# Reshaping a nanobody interface on peptidyl-tRNA hydrolase

The target is peptidyl-tRNA hydrolase from Methanohalobium.

Target sequence: MFEKLKNFHNKFVPSTCNHQCRQVIVYCTQSYLSHEDYVDKIDHVAKASINKANEMDYDIWCCYCYQDTVLLMCNDFSEMDELYEKAVYGVGVPASFICNKNNNMIMMAIGPAKAQIIDNLVKNFDYF

Starting nanobody, numbered sequentially like the target: QVQLQESGGGLVQAGGSLRLSCAASGNTDGIAFSGWYRQAPGKERELVAGIRRSGKINYADSVKGRFTISRDNAKNTVYLQMNSLKPEDTAVYYCAVLQLIDRARLIPVWYWGQGTQVTVSS

Folding the sequences together gives this model.
């Protein structure tokens, strides 16, 4: 019953219905990383994007959204580039990325920002 | 822990075919992506073909139309059918899987096969 109560509560947010926030991490499988490199890089890129978030979205994300974070998969570097362009220069949400030595985006964090905006940006990407 | 067993490499004439197999064993829950990478001498390891848990497939431009990746979930095995082989396909081919081992911390881990040599003679 806890899951049903959580889902009921999430569906009915009576006083602040659009203040839910999310962060996504996007990993490009055209490249690869060692376990140690992945751990360091995800923490770095996530923090860099958090530091760009506005204070209200960060506070909502941290305190009301349980730091809701989703890991997504991207097949190639051009999809990463397009997603970054749409996020930052299209809708204006915070994002940060890490490149490999050939200057290709291999990992990106987007948000925290309003979940409606984040979900629309990434609707065609696969979950892990 | 995931262990990968590769087979199917070898020497073949240009225009020929080879089929690579990669059998996964151990704790295979949470494998999100399986694929083949290759590395030629003096070059970086590159993605050749991959298949997501969802079934979505991606190929490197250099192999599209000639190579086919497939998966048998019952056997935890991924295959790479390589047709119309060219000398530039000569490389060590590596099977790899990406497994999400800690969903709460979002930590995936790469597991790699030992590599199998594919040599295409002219």
């Amino acid at each position: 019953m806890f899951e049903k109560l959580k889902n009921f509560h999430n569906k009915f947010v009576p006083s602040t219905c659009n203040h839910q926030c999310r962060q996504v991490i996007v990993y490009c499988t055209q490249s690869y990383l060692s376990h140690e490199d992945y751990v360091d890089k995800i923490d770095h890129v996530a923090k860099a994007s958090i530091n760009k978030a506005n204070e209200m979205d960060y506070d909502i994300w941290c305190c009301y959204c349980y730091q809701d974070t989703v890991l997504l998969m991207c097949n190639d570097f051009s999809e990463m580039d397009e997603l970054y362009e749409k996020a930052v220069y299209g809708v204006g949400v915070p994002a940060s990325f890490i490149c490999n030595k050939n200057n290709n985006m291999i990992m990106m964090a987007i948000g925290p920002a309003k979940a409606q905006i984040i979900d629309n940006l990434v609707k065609n990407f696969d979950y892990f | 822990q995931v262990q990968l067993q590769e087979s199917g490499g070898g020497l073949v004439q240009a225009g020929g075919s080879l089929r690579l197999s990669c059998a996964a064993s151990g704790n295979t829950d949470g494998i999100a992506f399986s694929g083949w990478y290759r590395q030629a001498p003096g070059k970086e390891r590159e993605l050749v073909a991959g298949i997501r848990r969802s079934g979505k497939i991606n190929y490197a431009d250099s192999v599209k139309g000639r190579f086919t990746i497939s998966r048998d979930n019952a056997k935890n095995t991924v295959y790479l059918q390589m047709n119309s082989l060219k000398p530039e396909d000569t490389a060590v081919y590596y099977c790899a899987v990406l497994q999400l081992i800690d969903r709460a911390r979002l930590i995936p881990v790469w597991y790699w096969g030992q590599g199998t040599q594919v040599t295409v003679s002219s």

Structures and outcomes here are computed, not measured: each effect comes from comparing how a structure prediction model scores the interfaces.

## A32Y and F33T

Problem: Two neighbors in CDR1 change. Ala32 rests on the target's Phe128, while Phe33 touches Thr29 and Met73. What happens when the small residue becomes a large aromatic and the aromatic becomes a small polar one?

Solution: The pair is expected to hurt badly, so the incumbent stays. The model finds no placement it trusts, leaving no new contacts to read. Tyr32 may simply be too large for Alanine's place, though the pair cannot separate the two swaps.

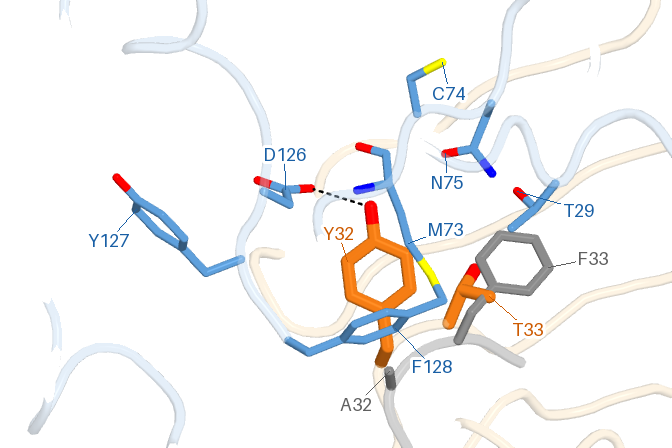
Close-up of A32Y and F33T, with the old side chains gray, the new ones orange and target residues including Thr29, Met73 and Phe128 blue. Only one of the repeated predictions is pictured each time, with dashes for its possible hydrogen bonds; a bond that most other predictions lack is treated as absent in the text.

## A32K and L106S

Problem: Ala32, against the target's Phe128, becomes lysine. In CDR3, Leu106 lies on Thr69 and Leu71 and becomes serine. Can this interface take a long charged chain and a short polar one?

Solution: Again a large loss is expected, and the incumbent is kept. Neither new residue has a reliable position. Lysine is much bulkier than alanine, which may be the trouble, but Ser106 could share the blame.

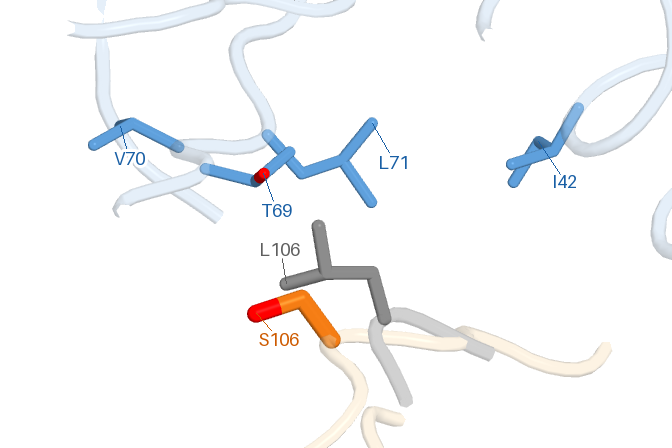
Close-up of L106S beside the target's Ile42, Thr69, Val70 and Leu71.

## K56I and R103F

Problem: Lys56 in CDR2 forms a salt bridge with the target's Asp126. Arg103 in CDR3 only grazes Phe128. What do two uncharged, greasy replacements do?

Solution: This trial is expected to hurt, and the incumbent stands. Ile56 makes only slight contact with Asn75 and Asp126, and Phe103 holds no lasting contact. Losing lysine's positive charge beside Asp126 is a likely contributor.

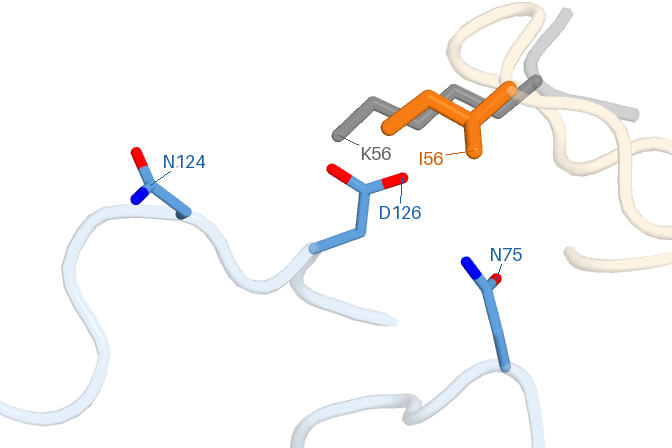
Close-up of K56I near the target's Asn75, Asn124 and Asp126.

## R53L and N58D

Problem: Both swaps fall in CDR2. Arg53's side chain hydrogen-bonds to the backbone of the target's Phe128, and Asn58 sits against Asn75. How do leucine and aspartate compare?

Solution: Expect the pair to hurt; neither swap is carried forward. Asp58 stays against Asn75 and even hydrogen-bonds to it, but Leu53 has no steady partner. Leucine's side chain cannot hydrogen-bond, which may explain the loss.

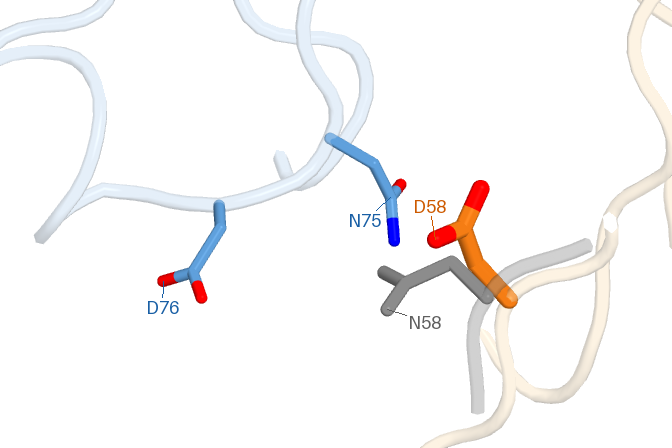
Close-up of N58D near the target's Asn75 and Asp76.

## A32I and R103L

Problem: Ala32, on the target's Phe128, becomes isoleucine, and Arg103, which makes slight contact with the same residue, becomes leucine. Does more greasy surface near an aromatic residue pay off?

Solution: It is expected to hurt badly, and the incumbent remains. The model offers no dependable placement for either residue. Isoleucine is greasy like alanine but larger, so size at position 32 is a reasonable suspect, not a proven one.

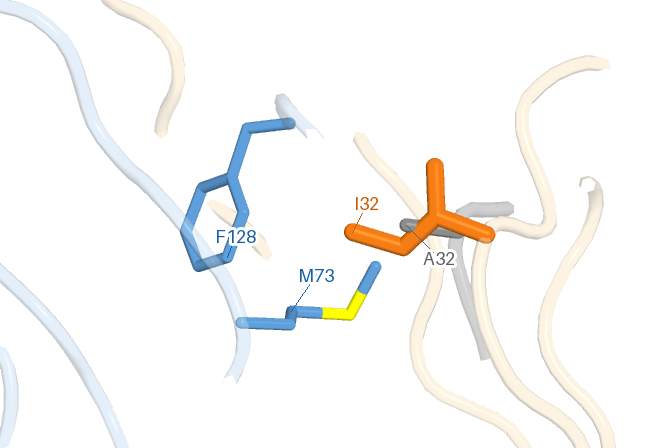
Close-up of A32I near the target's Met73 and Phe128.

## R52V and S54R

Problem: In CDR2, Arg52 touches the target's Met73, hydrogen-bonds to Asn75 and forms a salt bridge with Asp126. Ser54 also hydrogen-bonds to Asp126. What if position 52 loses its charge and position 54 gains one?

Solution: The pair is expected to hurt, so the incumbent holds. Val52 still touches Met73 and Asp126, Arg54 lies against Tyr127 instead, and Asn58 gains a hydrogen bond to the backbone of Asn75. These contacts do not settle which change does the harm.

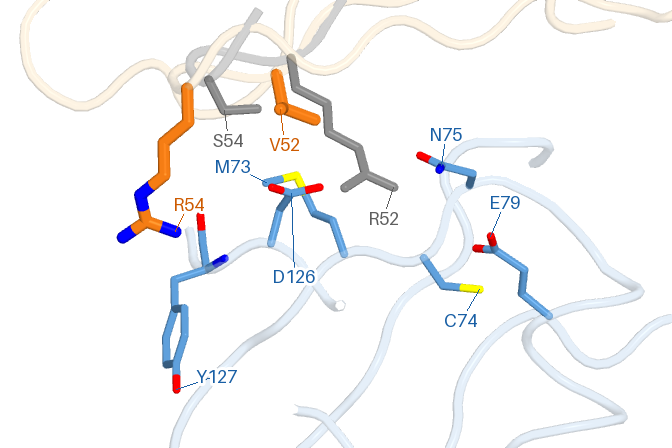
Close-up of R52V and S54R, with target residues including Met73, Asn75, Asp126 and Tyr127.

## R52T and L106N

Problem: Arg52, with its salt bridge to the target's Asp126, becomes the shorter, uncharged threonine. Leu106, on Thr69 and Leu71, becomes asparagine. Is this a fair trade?

Solution: The trial is expected to help, and both swaps join the incumbent. Thr52 keeps Met73 and Asp126 and hydrogen-bonds to the latter; Asn106 keeps Leu71. Elsewhere, Asn58 bonds to Asn75's backbone and Trp110 reaches Tyr38. Those added contacts may outweigh the lost salt bridge, but credit belongs to the pair.

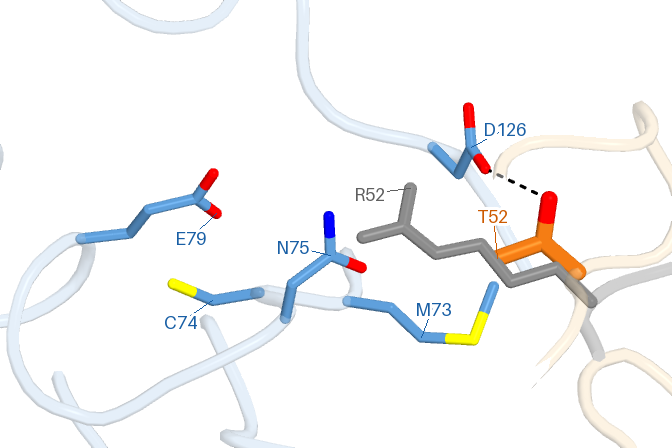
Close-up of R52T, with target residues including Met73, Asn75 and Asp126.

## L100T and V109G

Problem: In CDR3, Leu100 lies on the target's Phe128 and Val109 on His35. Threonine and glycine replace them. How much do these side chains matter?

Solution: A severe loss is expected, and the incumbent is unchanged. No trusted placement emerges. Both swaps cut greasy side chain, and glycine has none to offer His35, so lost contact surface is a plausible cause.

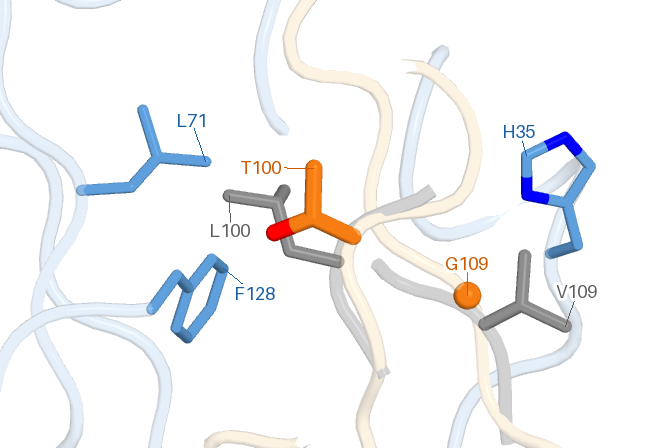
Close-up of L100T and V109G near the target's His35, Leu71 and Phe128.

## L100I and V109R

Problem: The same two positions change differently. Leu100, against the target's Phe128, becomes isoleucine, and Val109, against His35, becomes arginine. Does a similar greasy residue beside a long charged one fare differently?

Solution: Little change is expected, so the incumbent stays. Ile100 touches Leu71 as well as Phe128, and Arg109 still lies on His35. Isoleucine matches leucine in size and greasiness, which probably helps the interface hold.

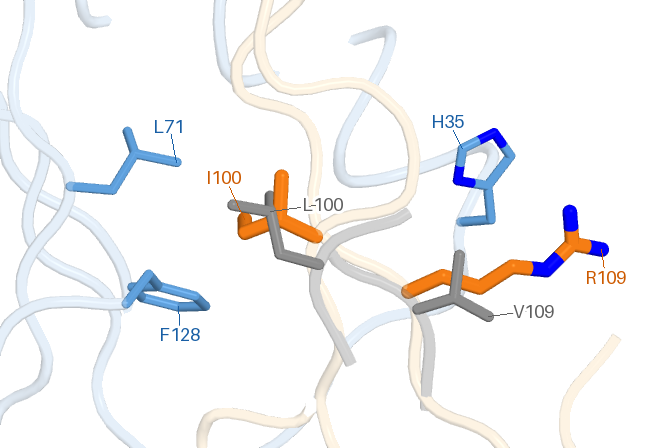
Close-up of L100I and V109R near the target's His35, Leu71 and Phe128.

## A32H and K56L

Problem: In the incumbent, Ala32 touches the target's Met73 and Phe128. Lys56 lies on Asp126, and its side chain hydrogen-bonds to Asn124's backbone. What follows from histidine at 32 and leucine at 56?

Solution: The swaps are expected to hurt badly and are dropped. The model gives no reliable placement. Histidine's extra bulk at position 32 may be hard to house, though Leu56 also gives up a charge near Asp126.

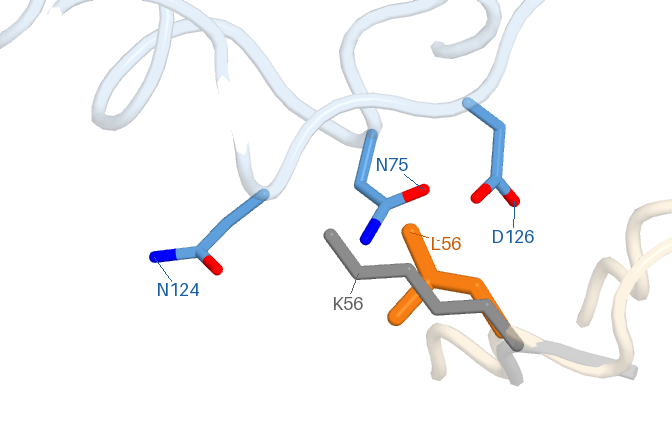
Close-up of K56L laid onto the earlier design's pose, near the target's Asn75, Asn124 and Asp126.

## T52I and P108V

Problem: Thr52 touches the target's Met73 and Asp126 and hydrogen-bonds to Asp126. Pro108 in CDR3 rests on Tyr38, Leu71 and Phe128. What do two branched, greasy residues bring?

Solution: They are expected to help greatly, and both enter the incumbent. Ile52 keeps its two neighbors without the hydrogen bond; Val108 keeps Tyr38 and Phe128 and trades Leu71 for Tyr27. Lys56 regains its salt bridge with Asp126, and Arg103's side chain bonds to Phe128's backbone. These polar gains may outweigh the losses, which include Ser54's bond to Asp126; the pair leaves each swap's share unknown.

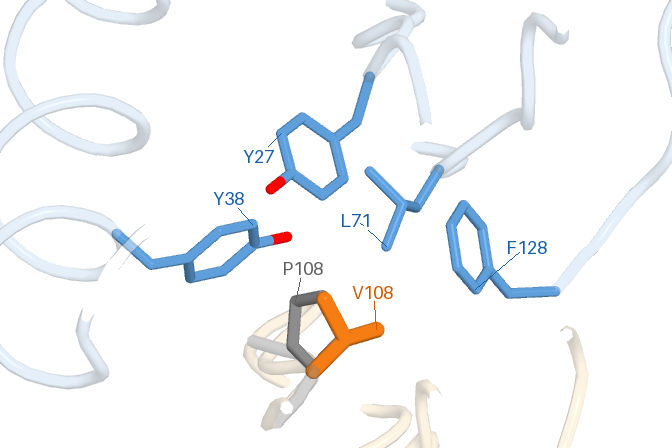
Close-up of P108V near the target's Tyr27, Tyr38, Leu71 and Phe128.

## R103V and I107H

Problem: Arg103's side chain now hydrogen-bonds to the backbone of the target's Phe128. Ile107, also in CDR3, touches Tyr38 and Val39. Could valine and histidine stand in?

Solution: The prediction is a large loss, and the incumbent survives intact. Neither residue is placed reliably. Valine's side chain cannot replace arginine's hydrogen bond, a possible cause, but His107 may matter as much.

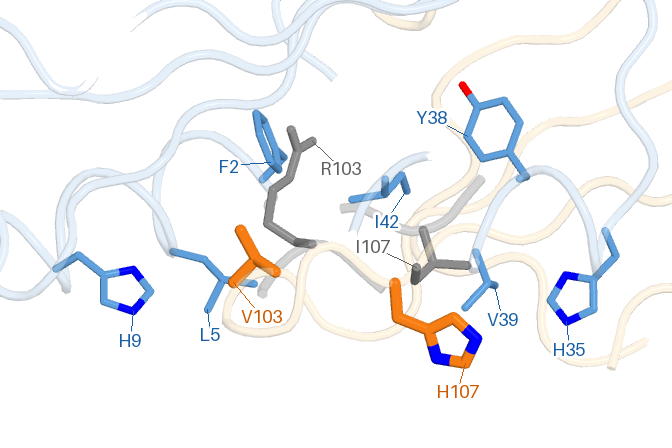
Close-up of I107H and R103V, with target residues including His35, Tyr38, Val39 and Ile42.

## K56R and W110Y

Problem: Lys56 pairs with the target's Asp126. Trp110 in CDR3 hydrogen-bonds to Tyr27 and also touches Tyr32 and Leu33. Both swaps look conservative: one positive charge for another, one aromatic for another. Are they?

Solution: They are expected to hurt badly, so neither is kept. Arg56 holds Asp126 and adds a salt bridge with Glu79, while Tyr110 keeps Tyr27 and Leu33 but loses Tyr32. Tyrosine's smaller ring system may cover too little, yet the contacts hardly account for so large a drop.

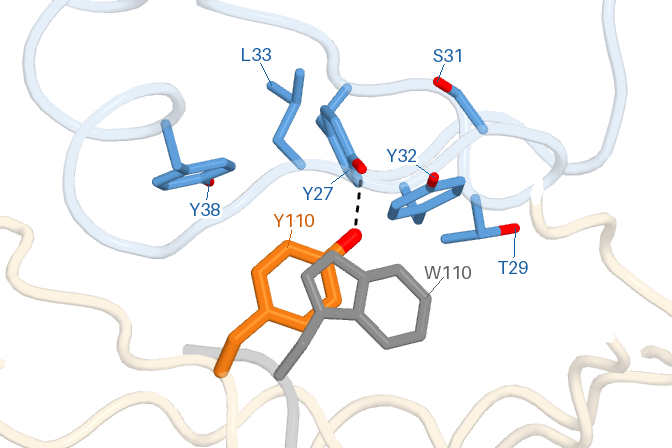
Close-up of W110Y, with target residues including Tyr27, Tyr32, Leu33 and Tyr38.

## L98A and N106P

Problem: Leu98 in CDR3 touches the target's Tyr27 and Phe128. Asn106 lies on Leu71, its backbone bonds to Tyr38, and its side chain bonds to Thr69's backbone. What if one residue shrinks and the other becomes proline?

Solution: The result is expected to be about even, and the incumbent stays. Ala98 keeps only Phe128, Pro106 keeps only Leu71, and the binder shifts. Trp110 then meets His35 and Val108 meets Leu71, which may offset the lost contacts.

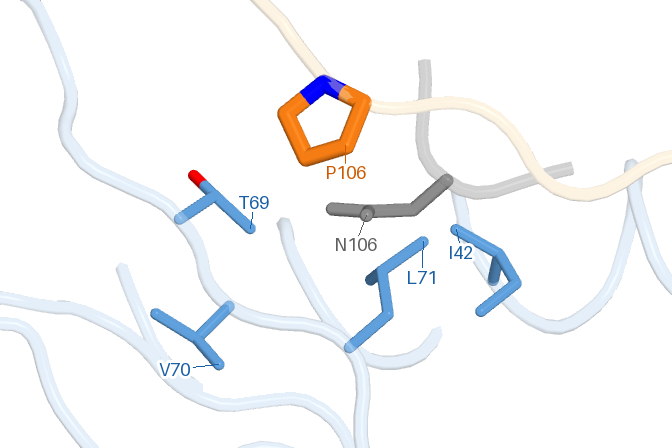
Close-up of N106P near the target's Ile42, Thr69, Val70 and Leu71.

## F33Y and I107L

Problem: Phe33 touches the target's Thr29 and Met73; Ile107 touches Tyr38 and Val39. Each gets a close relative, tyrosine and leucine. Do such small changes register?

Solution: They are expected to help, and both are carried forward. Tyr33 keeps Thr29 and Leu107 keeps Tyr38, each with one neighbor fewer, while Ser54 recovers its hydrogen bond to Asp126. That bond may contribute, but the contacts do not fully explain the gain.

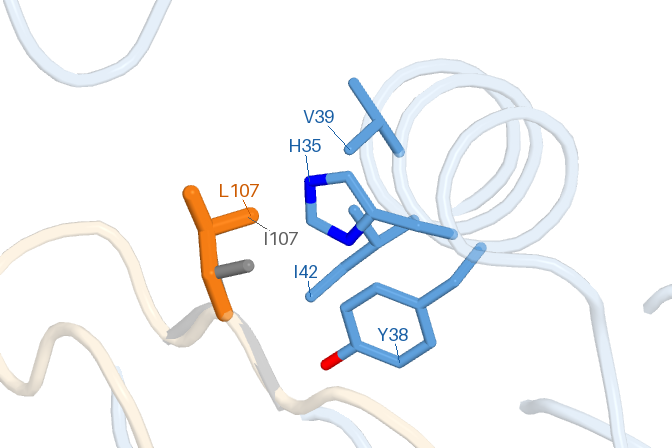
Close-up of I107L near the target's His35, Tyr38, Val39 and Ile42.

## I52T and N106L

Problem: Ile52 rests on the target's Met73 and Asp126. Asn106 contacts Leu71 and hydrogen-bonds to Tyr38 and to Thr69's backbone. What if both return to earlier kinds of residue, threonine and leucine?

Solution: No real difference is expected, so the incumbent is retained. Thr52 hydrogen-bonds to Asp126 and still touches Met73. Leu106 gives up the side-chain bond but reaches Ile42, Thr69 and Leu71. Polar and greasy contacts seem to trade evenly here.

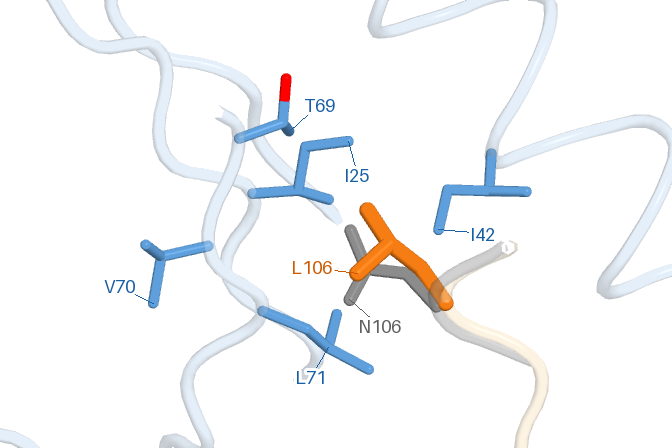
Close-up of N106L, with target residues including Ile42, Thr69 and Leu71.

## A32Q and L100F

Problem: Ala32 touches the target's Met73 and Phe128, and Leu100 lies on Phe128 too. Glutamine and phenylalanine both add size. Is there room?

Solution: The pair is expected to hurt badly, and the incumbent is kept. The model reaches no trustworthy placement. Crowding near Phe128 is a fair inference, without showing which swap causes it.

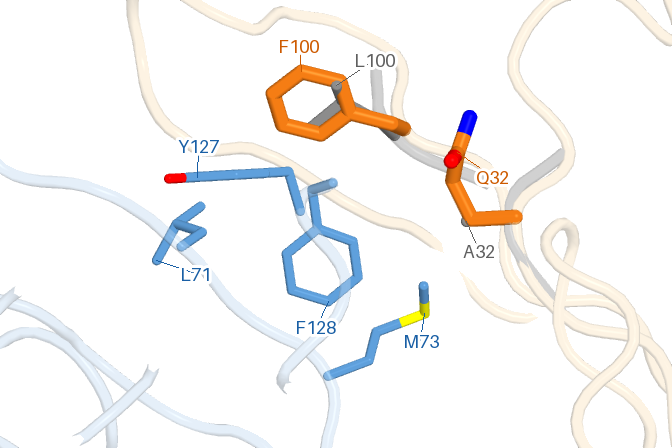
Close-up of A32Q and L100F near the target's Leu71, Met73, Tyr127 and Phe128.

## N106F and V109E

Problem: Asn106, with its contacts to the target's Leu71, Tyr38 and Thr69, becomes phenylalanine. Val109, on His35, becomes glutamate. How does the end of CDR3 respond?

Solution: The design is expected to perform about the same, so the incumbent does not change. Phe106 keeps its backbone bond to Tyr38 and lies on Thr69 and Leu71; Glu109 hydrogen-bonds to His35. New contacts appear to compensate for the lost side-chain bond at 106.

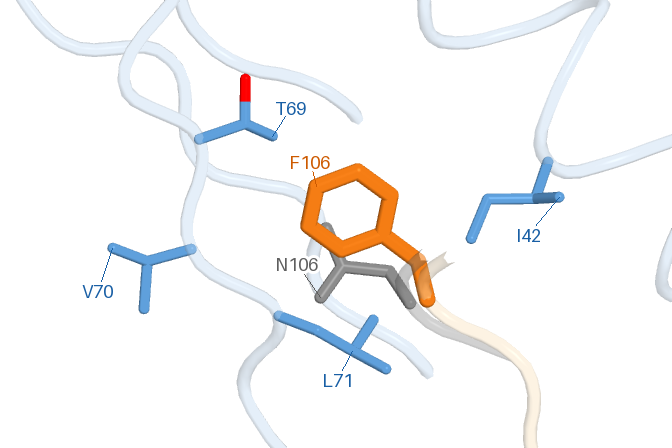
Close-up of N106F near the target's Ile42, Thr69, Val70 and Leu71.

## The overall best

The best design is the incumbent set by F33Y and I107L. It also carries R52I (reached through threonine), L106N and P108V, and is expected to bind far better than the start.

Final sequence: QVQLQESGGGLVQAGGSLRLSCAASGNTDGIAYSGWYRQAPGKERELVAGIIRSGKINYADSVKGRFTISRDNAKNTVYLQMNSLKPEDTAVYYCAVLQLIDRARNLVVWYWGQGTQVTVSS

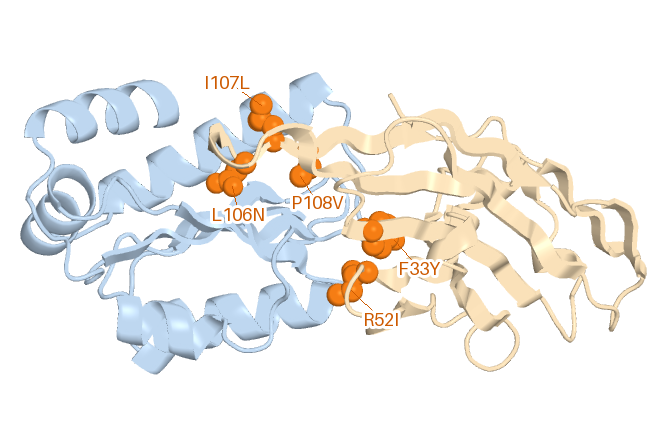
The whole final complex, with the target pale blue, the binder pale orange and the side chains that differ from the start shown as orange spheres.

## What this target wants from a binder

Every trial joins two swaps, so these lessons describe what the predictions favor, not proven single effects.

Near the target's Met73 and Phe128, they favor a small residue at 32: all five larger replacements lose badly, each with a different partner. Position 33 keeps an aromatic, and position 100 a leucine or isoleucine; threonine and phenylalanine at 100 both sit in losing pairs.

Around Asp126, charge is not needed at 52, where threonine and isoleucine both serve. Lys56 is best left alone, since isoleucine, leucine and arginine all appear in losing trials. Arg103 is also worth keeping for its bond to Phe128's backbone.

Along Tyr38 and Leu71, the predictions favor leucine at 107 and valine at 108. Position 106 is forgiving: asparagine, proline, leucine and phenylalanine all appear in designs that hold up. Position 109 accepts valine, arginine or glutamate against His35, but glycine falls in a losing pair. Trp110, among Tyr27, Tyr32 and Leu33, looks worth preserving.

Avoid bulk at 32, and be wary of stripping side chains from 100 and 109 together.